# Fitting a minibinder to the helical face of an Hpt domain

The site on this Hpt domain-containing protein from Desulfovibrionaceae posed a mixed chemical problem. Its largely helical surface placed glycines, which offer little but backbone, among hydrophobic side chains and charges of both signs. A binder had to cover the flat, apolar parts without burying a charge unpaired.

Target sequence: MKMDKIIEIIDGDLAPIIPRFMDNSKRELEAMLQALEAGEYETLSRLGHNTKGAGFGYGFMGMGEIGRTIEQSAKENDEQACRTAADELRHYLECVEVQYQK

Starting 80-residue minibinder: MEEEEEEEEVEKISEKILRILRRFFKRLAKYDPDVDPDEVRNFLEQLIDIILEALGEAKNKKIRKRVEAYFGYLEEWLKN

Predicted starting complex, target first:
Amino acid sequence: MKMDKIIEIIDGDLAPIIPRFMDNSKRELEAMLQALEAGEYETLSRLGHNTKGAGFGYGFMGMGEIGRTIEQSAKENDEQACRTAADELRHYLECVEVQYQK
Amino acid sequence: MEEEEEEEEVEKISEKILRILRRFFKRLAKYDPDVDPDEVRNFLEQLIDIILEALGEAKNKKIRKRVEAYFGYLEEWLKN
């Protein structure tokens, strides 16, 4: 089931860099899909790990949790779980709305 | 007089950047407690570059030098 509205509460001081962070995250998703199609699970796990850290650090909690799932699923070489989580990340990036906190 | 105003501006911008870095680290450590200190350092260094560029200060050596000097105490920040 897809959720159409995903809201993240973000540190307002980060506002100037959020557009770049979102663009970077979309590029990381493309790299994940390429790694998955190549069967490069160690690369995919590293990408998931980085998405987890960046997501939590910036305050995109949903992104951080999806990154954790990608990392764990890639360590298990579980293609189905990796693909499902990557599709979740795509949906997240398409639907997330940012609200800034003081 | 001009030099004093520049130093005040450098300090204000540097303090803002350090506040952002501390909050980033605290969130990262809270939600990913297994994160490696070297990885935290890498995240924060990248964040410094991104913030300076976004503020139009990418070439401001005074701000970068001041932020990097405080960054050398990163492990102490991690303990708080």

All structures and changes in binding described here were computed, and none was measured.

The binder began with its first helix running from the target's Asp11 and Asp13 past Gly57 to Phe56. Its second helix reached from the target's His49 across Gly53 and Ala54 to Ile17 and Arg20.

## 1. I50A and E53F

The I50A/E53F variant was predicted to be a stronger binder than the starting design, and was carried forward. Binder Ala50 still touched the target's Ile17, while Phe53 gave up a salt bridge to target Arg20 and hardly reached it. A methyl group may have let the second helix sit more comfortably, although neither replacement was tested alone.

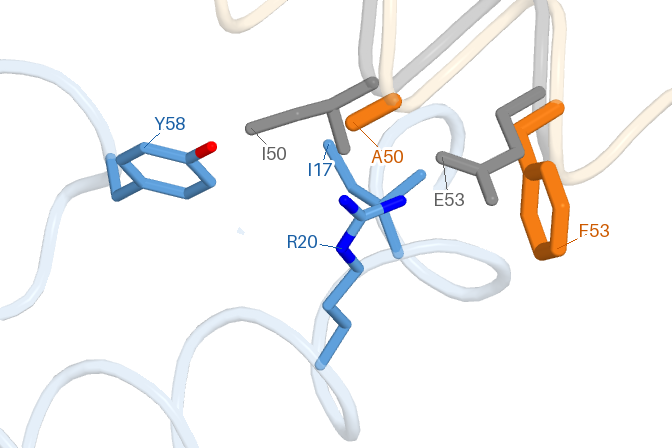
I50A and E53F beside target Ile17, Arg20 and Tyr58, with old side chains gray, new ones orange and target residues blue. The close-ups each come from a single predicted structure, whose polar contacts are dashed; only those that persist from model to model count as bonds in the text.

## 2. F43H and F53E

With F43H and F53E, the design was predicted to bind better than the best design so far, and took its place. Binder His43 lay against target Gly53 and Ala54 as phenylalanine had, with a smaller, more polar ring. The restored Glu53 paired with target Arg20 again, and binder Ala50 also reached that arginine, though binder Ala54 lost target Pro16. The recovered charge pair plausibly contributed.

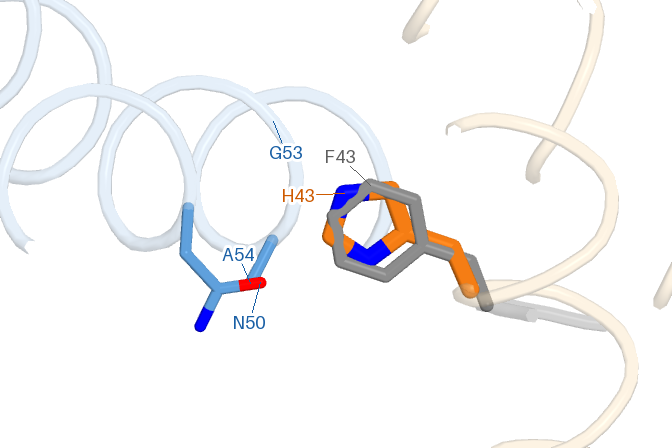
F43H beside target Asn50, Gly53 and Ala54.

## 3. H43Y and L47F

Once H43Y and L47F were introduced, predicted binding became far looser, and they were dropped. Binder Phe47 added target Leu14 and Ile17 to leucine's contact with Tyr58, but Tyr43 lost target Ala54. In the first helix, Ile20 left target Leu14 and Arg27 no longer rested against target Gly57. The added bulk may have propped the surfaces apart.

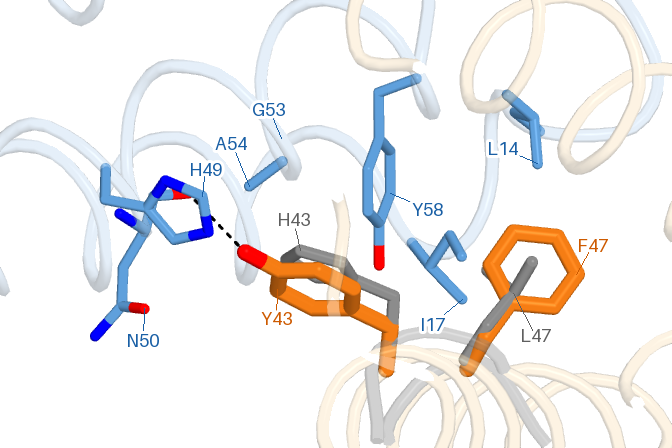
H43Y and L47F with target Leu14, Ile17, Gly53, Ala54 and Tyr58.

## 4. I20Y and R27S

The I20Y/R27S variant was a much weaker binder in the prediction and was discarded. Binder Ile20 had covered target Asp13 and Leu14, and Arg27 had hydrogen-bonded to the backbone of target Gly57, which serine is probably too short to reach. The variant could not be placed reliably on the target, so its new contacts were unknown.

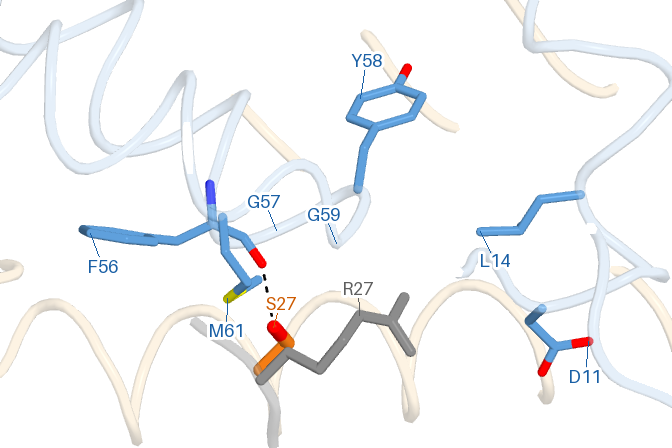
R27S near target Asp11, Phe56, Gly57 and Tyr58.

## 5. L47E and E53V

The L47E/E53V design was computed to bind far worse and was not kept. Binder Glu47 hydrogen-bonded to target Tyr58, but put a carboxylate where leucine had offered hydrocarbon, likely at a high cost in desolvation. Val53 touched target Arg20 without pairing with its charge, and binder Ala50 lost target Ile17. New contacts elsewhere, including a salt bridge from binder Arg19 to target Asp13, did not compensate.

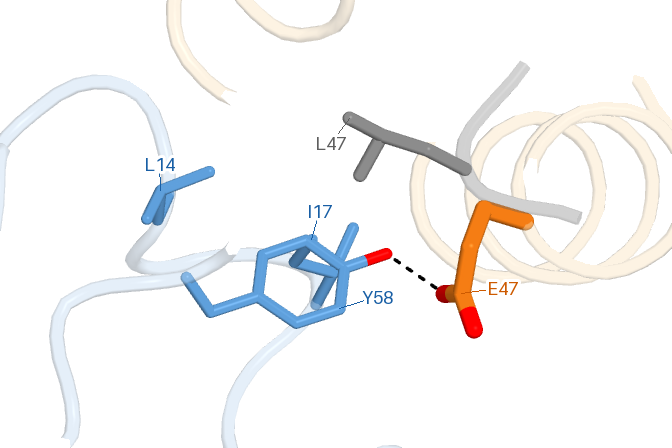
L47E beside target Leu14, Ile17 and Tyr58.

## 6. E39W and D49Q

With E39W and D49Q in place, the binder was expected to hold more loosely, and both were set aside. Binder Glu39 had touched target His49, whereas Trp39 hydrogen-bonded to target Asn50 and spread over Gly53 and Ala54. Binder His43 lost its hold on Gly53 and Ala54, suggesting that the indole had displaced it. Binder Asp49 had only grazed target Arg20, and Gln49 made no lasting contact.

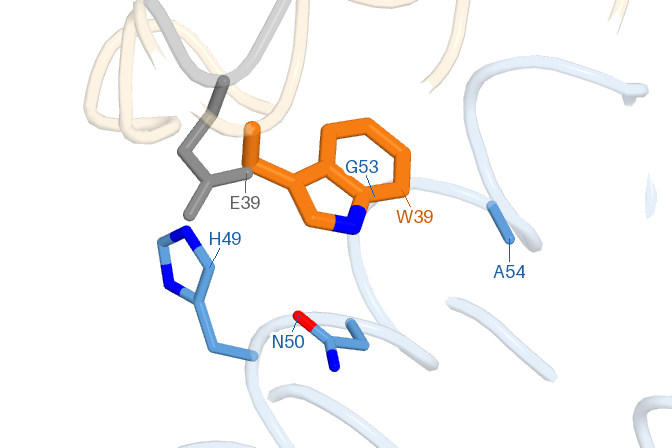
E39W with target His49, Asn50, Gly53 and Ala54.

## 7. R27E and E39Q

The R27E/E39Q variant was modelled as a much weaker binder and went no further. Binder Gln39 gained a hydrogen bond to target His49, but Glu27 merely brushed target Phe56 and Gly57. A carboxylate cannot donate arginine's hydrogen bond to the backbone, which seemed the likelier problem. Nearby, binder Ile20 lost target Leu14, and binder Arg19 replaced Arg23 as the partner of target Asp13.

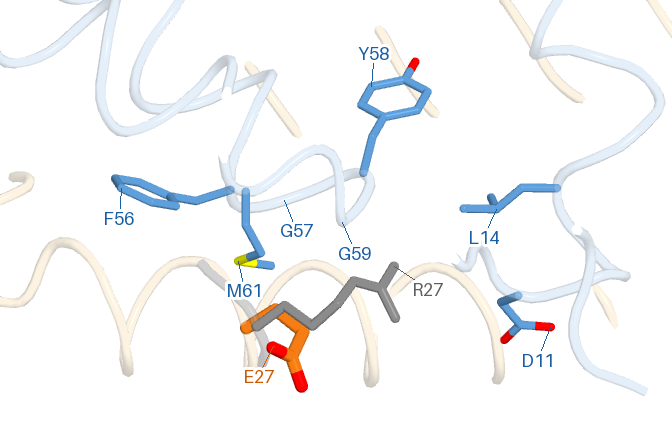
R27E near target Asp11, Phe56 and Gly57.

## 8. R23E and E53S

The R23E/E53S design was predicted to bind worse and was not retained. Binder Arg23 had formed salt bridges with target Asp11 and Asp13, but Glu23 found no stable partner and may have been repelled. Ser53 lost the salt bridge to target Arg20. Charge pairing had gone at both sites, so the cost could not be apportioned.

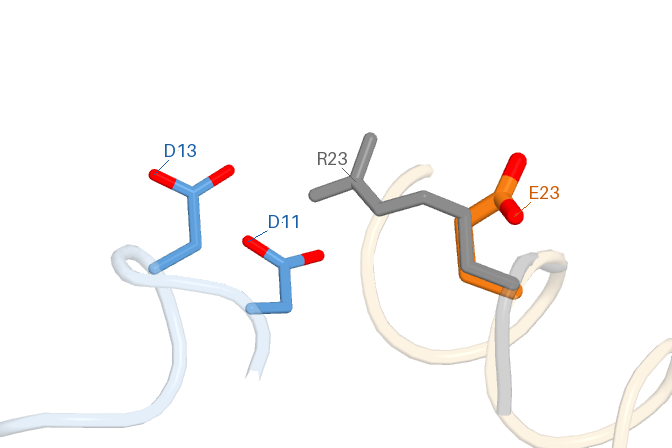
R23E beside target Asp11 and Asp13.

## 9. E39D and F71I

Once E39D and F71I were adopted, predicted binding tightened, giving a new best design so far. Binder Asp39 hydrogen-bonded to target His49, which glutamate had only touched in the parent. The shorter side chain may have held its carboxylate in place more easily. Binder position 71, in the third helix, made no steady target contact either way, though an indirect effect remained possible.

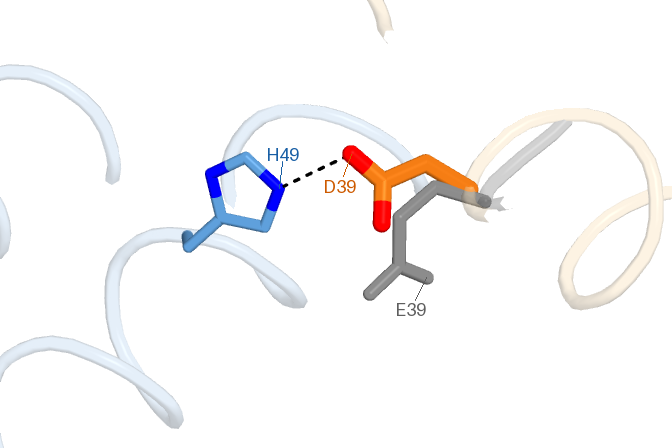
E39D beside target His49.

## 10. R23G and Y31N

The R23G/Y31N variant was predicted to bind about as well as the best design so far, which stayed unchanged. Binder Gly23 abandoned the salt bridges to target Asp11 and Asp13. Asn31 lost tyrosine's contact with target Met61, but kept Phe56 and the backbone hydrogen bond to target Arg68. Either both replacements mattered little, or one offset the other.

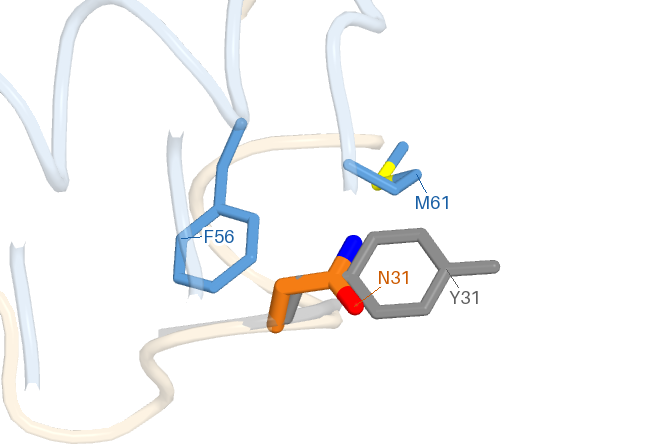
Y31N beside target Phe56 and Met61.

## 11. R23F and D39E

The R23F/D39E design was expected to bind far worse and was abandoned. Binder Phe23 scarcely touched target Asp11, although binder Arg19 took over the salt bridges to Asp11 and Asp13. Glu39 retained aspartate's hydrogen bond to target His49. The contacts did not explain so large a loss, but an apolar ring beside acidic residues was a reasonable suspect.

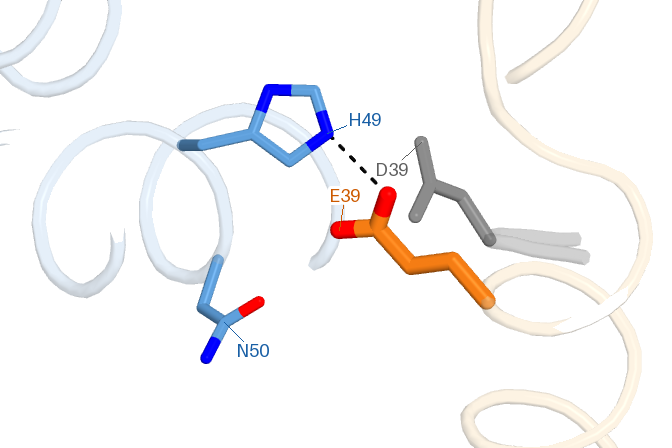
D39E beside target His49 and Asn50.

## 12. D32E and H43E

With D32E and H43E, modelled binding loosened, and neither was carried forward. In the binder's loop, Glu32 preserved the salt bridge to target Lys52 but lost Phe56. Binder His43 had by then covered target Asn50, Gly53 and Ala54, while Glu43 touched only Ala54. A flexible acid probably covered this flat patch less well than a ring.

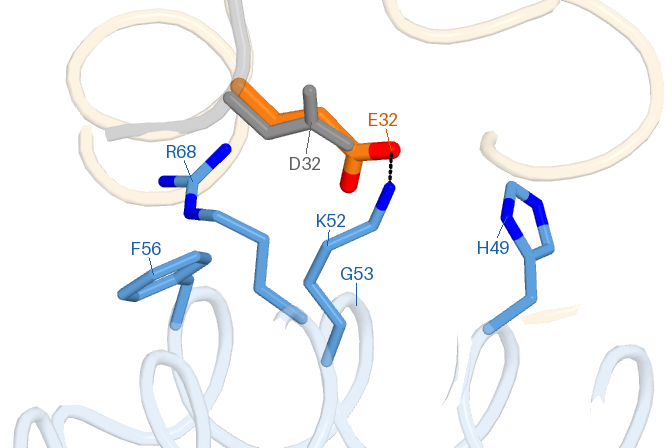
D32E among target His49, Lys52, Phe56 and Arg68.

## 13. R23F and F24H

The R23F/F24H variant was computed to be a much weaker binder and was discarded. It removed binder Arg23's salt bridges and put a polar ring where Phe24 had lain against target Gly57 and Tyr58. No dependable binding geometry emerged. Since R23F had already accompanied a large loss, the histidine could not be singled out.

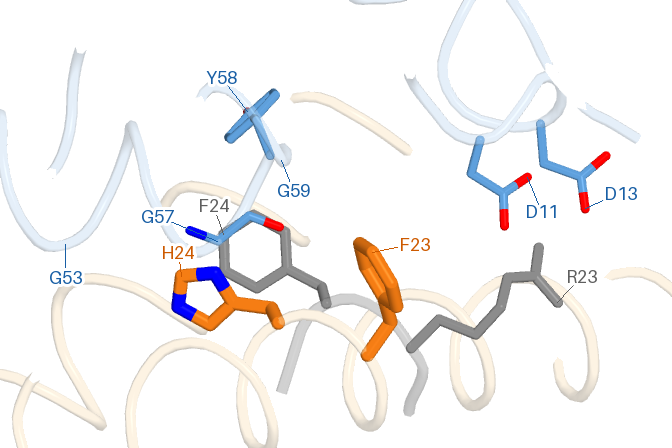
F24H and R23F with target Asp11, Asp13, Gly57 and Tyr58.

## 14. V40L and A50S

The V40L/A50S design was predicted to bind about equally well, and the best design so far was retained. Binder position 40 made no persistent target contact with either side chain. Ser50 kept alanine's contact with target Ile17 but lost Arg20, suggesting that small size mattered more here than strict hydrophobicity.

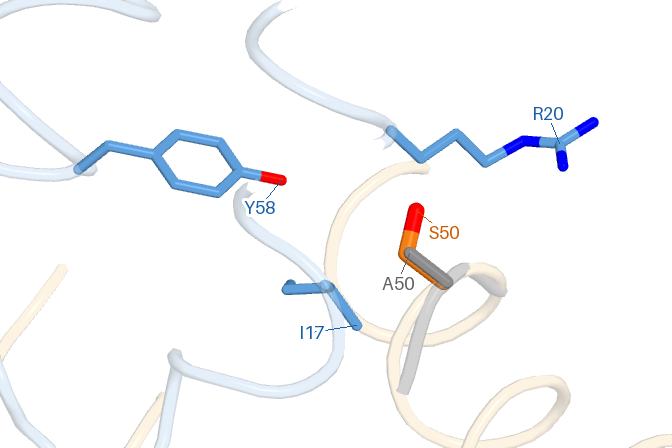
A50S beside target Ile17, Arg20 and Tyr58.

## 15. L28F and H43Y

After L28F and H43Y, the binder was predicted to hold far more loosely, and both were dropped. Binder Phe28 extended leucine's contact from target Gly53 to Gly57, while Tyr43 kept Gly53 but lost target Asn50 and Ala54. Tyr43 had now accompanied large losses with different partner replacements. Phenylalanine had reached Ala54 from this position, so the extra hydroxyl may have spoiled the fit.

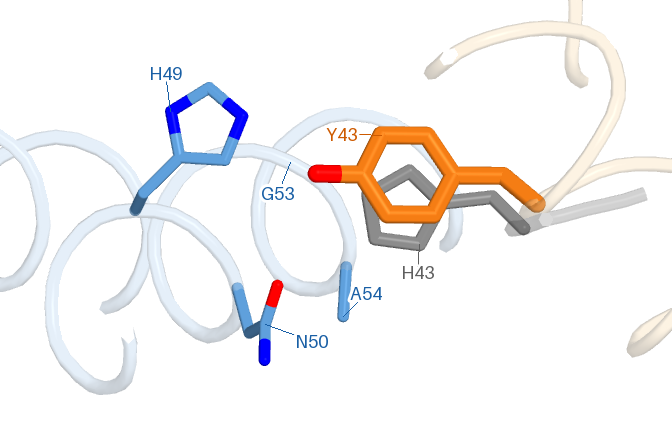
H43Y with target His49, Asn50, Gly53 and Ala54.

## 16. D39Y and H43V

The D39Y/H43V variant was a weaker predicted binder and was set aside. Binder Tyr39 left target His49, leaned on Asn50 and Gly53, and hydrogen-bonded to the backbone of Asn50 and Ala54. Val43 no longer touched the target consistently. As with tryptophan, a ring reaching from position 39 seemed a poor substitute for His43.

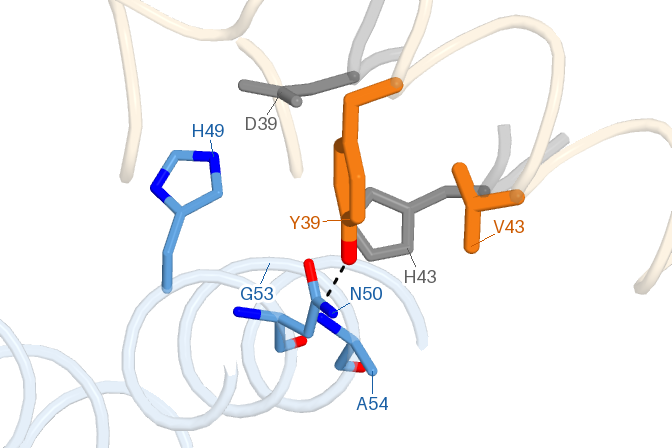
D39Y and H43V with target His49, Asn50, Gly53 and Ala54.

## 17. Y31N and N42F

The Y31N/N42F design was computed to bind better and was adopted. This time binder Asn31 kept tyrosine's contacts with target Phe56 and Met61, along with the backbone hydrogen bond to Arg68. Binder Asn42 had made no steady contact, whereas Phe42 settled against target Asn50 without displacing binder His43. That added coverage was a plausible source of the gain, though it was not isolated.

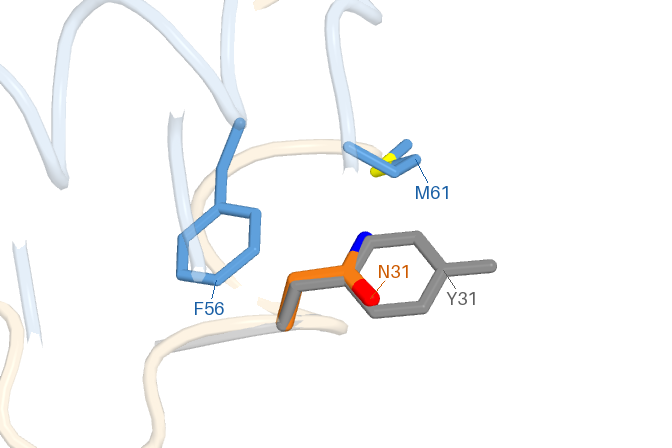
Y31N beside target Phe56 and Met61.

## The resulting design

Design 17 was the best overall, carrying Y31N, E39D, N42F, F43H, I50A and F71I. It was predicted to bind far better than the start, with a confidently modelled interface.

Final sequence: MEEEEEEEEVEKISEKILRILRRFFKRLAKNDPDVDPDDVRFHLEQLIDAILEALGEAKNKKIRKRVEAYIGYLEEWLKN

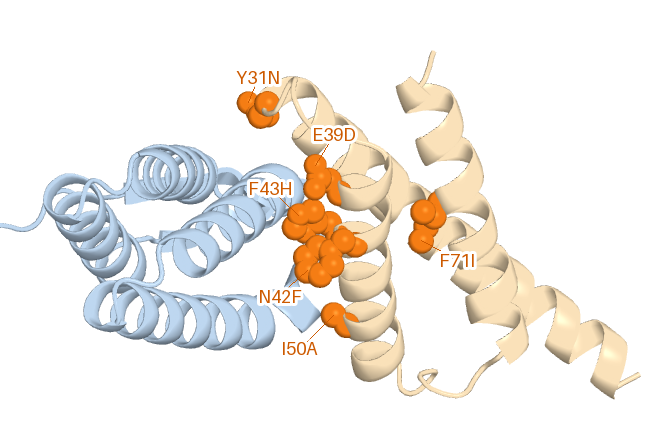
The final complex, with the target pale blue, the binder pale orange and side chains that differ from the start as orange spheres.

## What this target wants

The predictions favored close coverage of the target's glycine-rich face by binder Phe24, Leu28 and His43, with Phe42 alongside on target Asn50. Toward target Leu14, Tyr58 and Ile17, they favored aliphatic Ile20 and Leu47 and a small alanine or serine at binder position 50.

Around this core, they favored binder Arg27, which bonded to the backbone of target Gly57 and, in the final model, paired with Asp11. Binder Asp32, Asp39 and Glu53 supplied acids for target Lys52, His49 and Arg20. Binder Arg23 suited target Asp11 and Asp13, although one design tolerated glycine there, and asparagine sufficed at binder position 31.

Because replacements came in pairs, the warnings are inferences. On the binder, the predictions argued against tyrosine at 43, large rings at 39, phenylalanine or glutamate at 23 and 47, and giving up Arg27. New contacts tended not to help when they came at the expense of existing ones.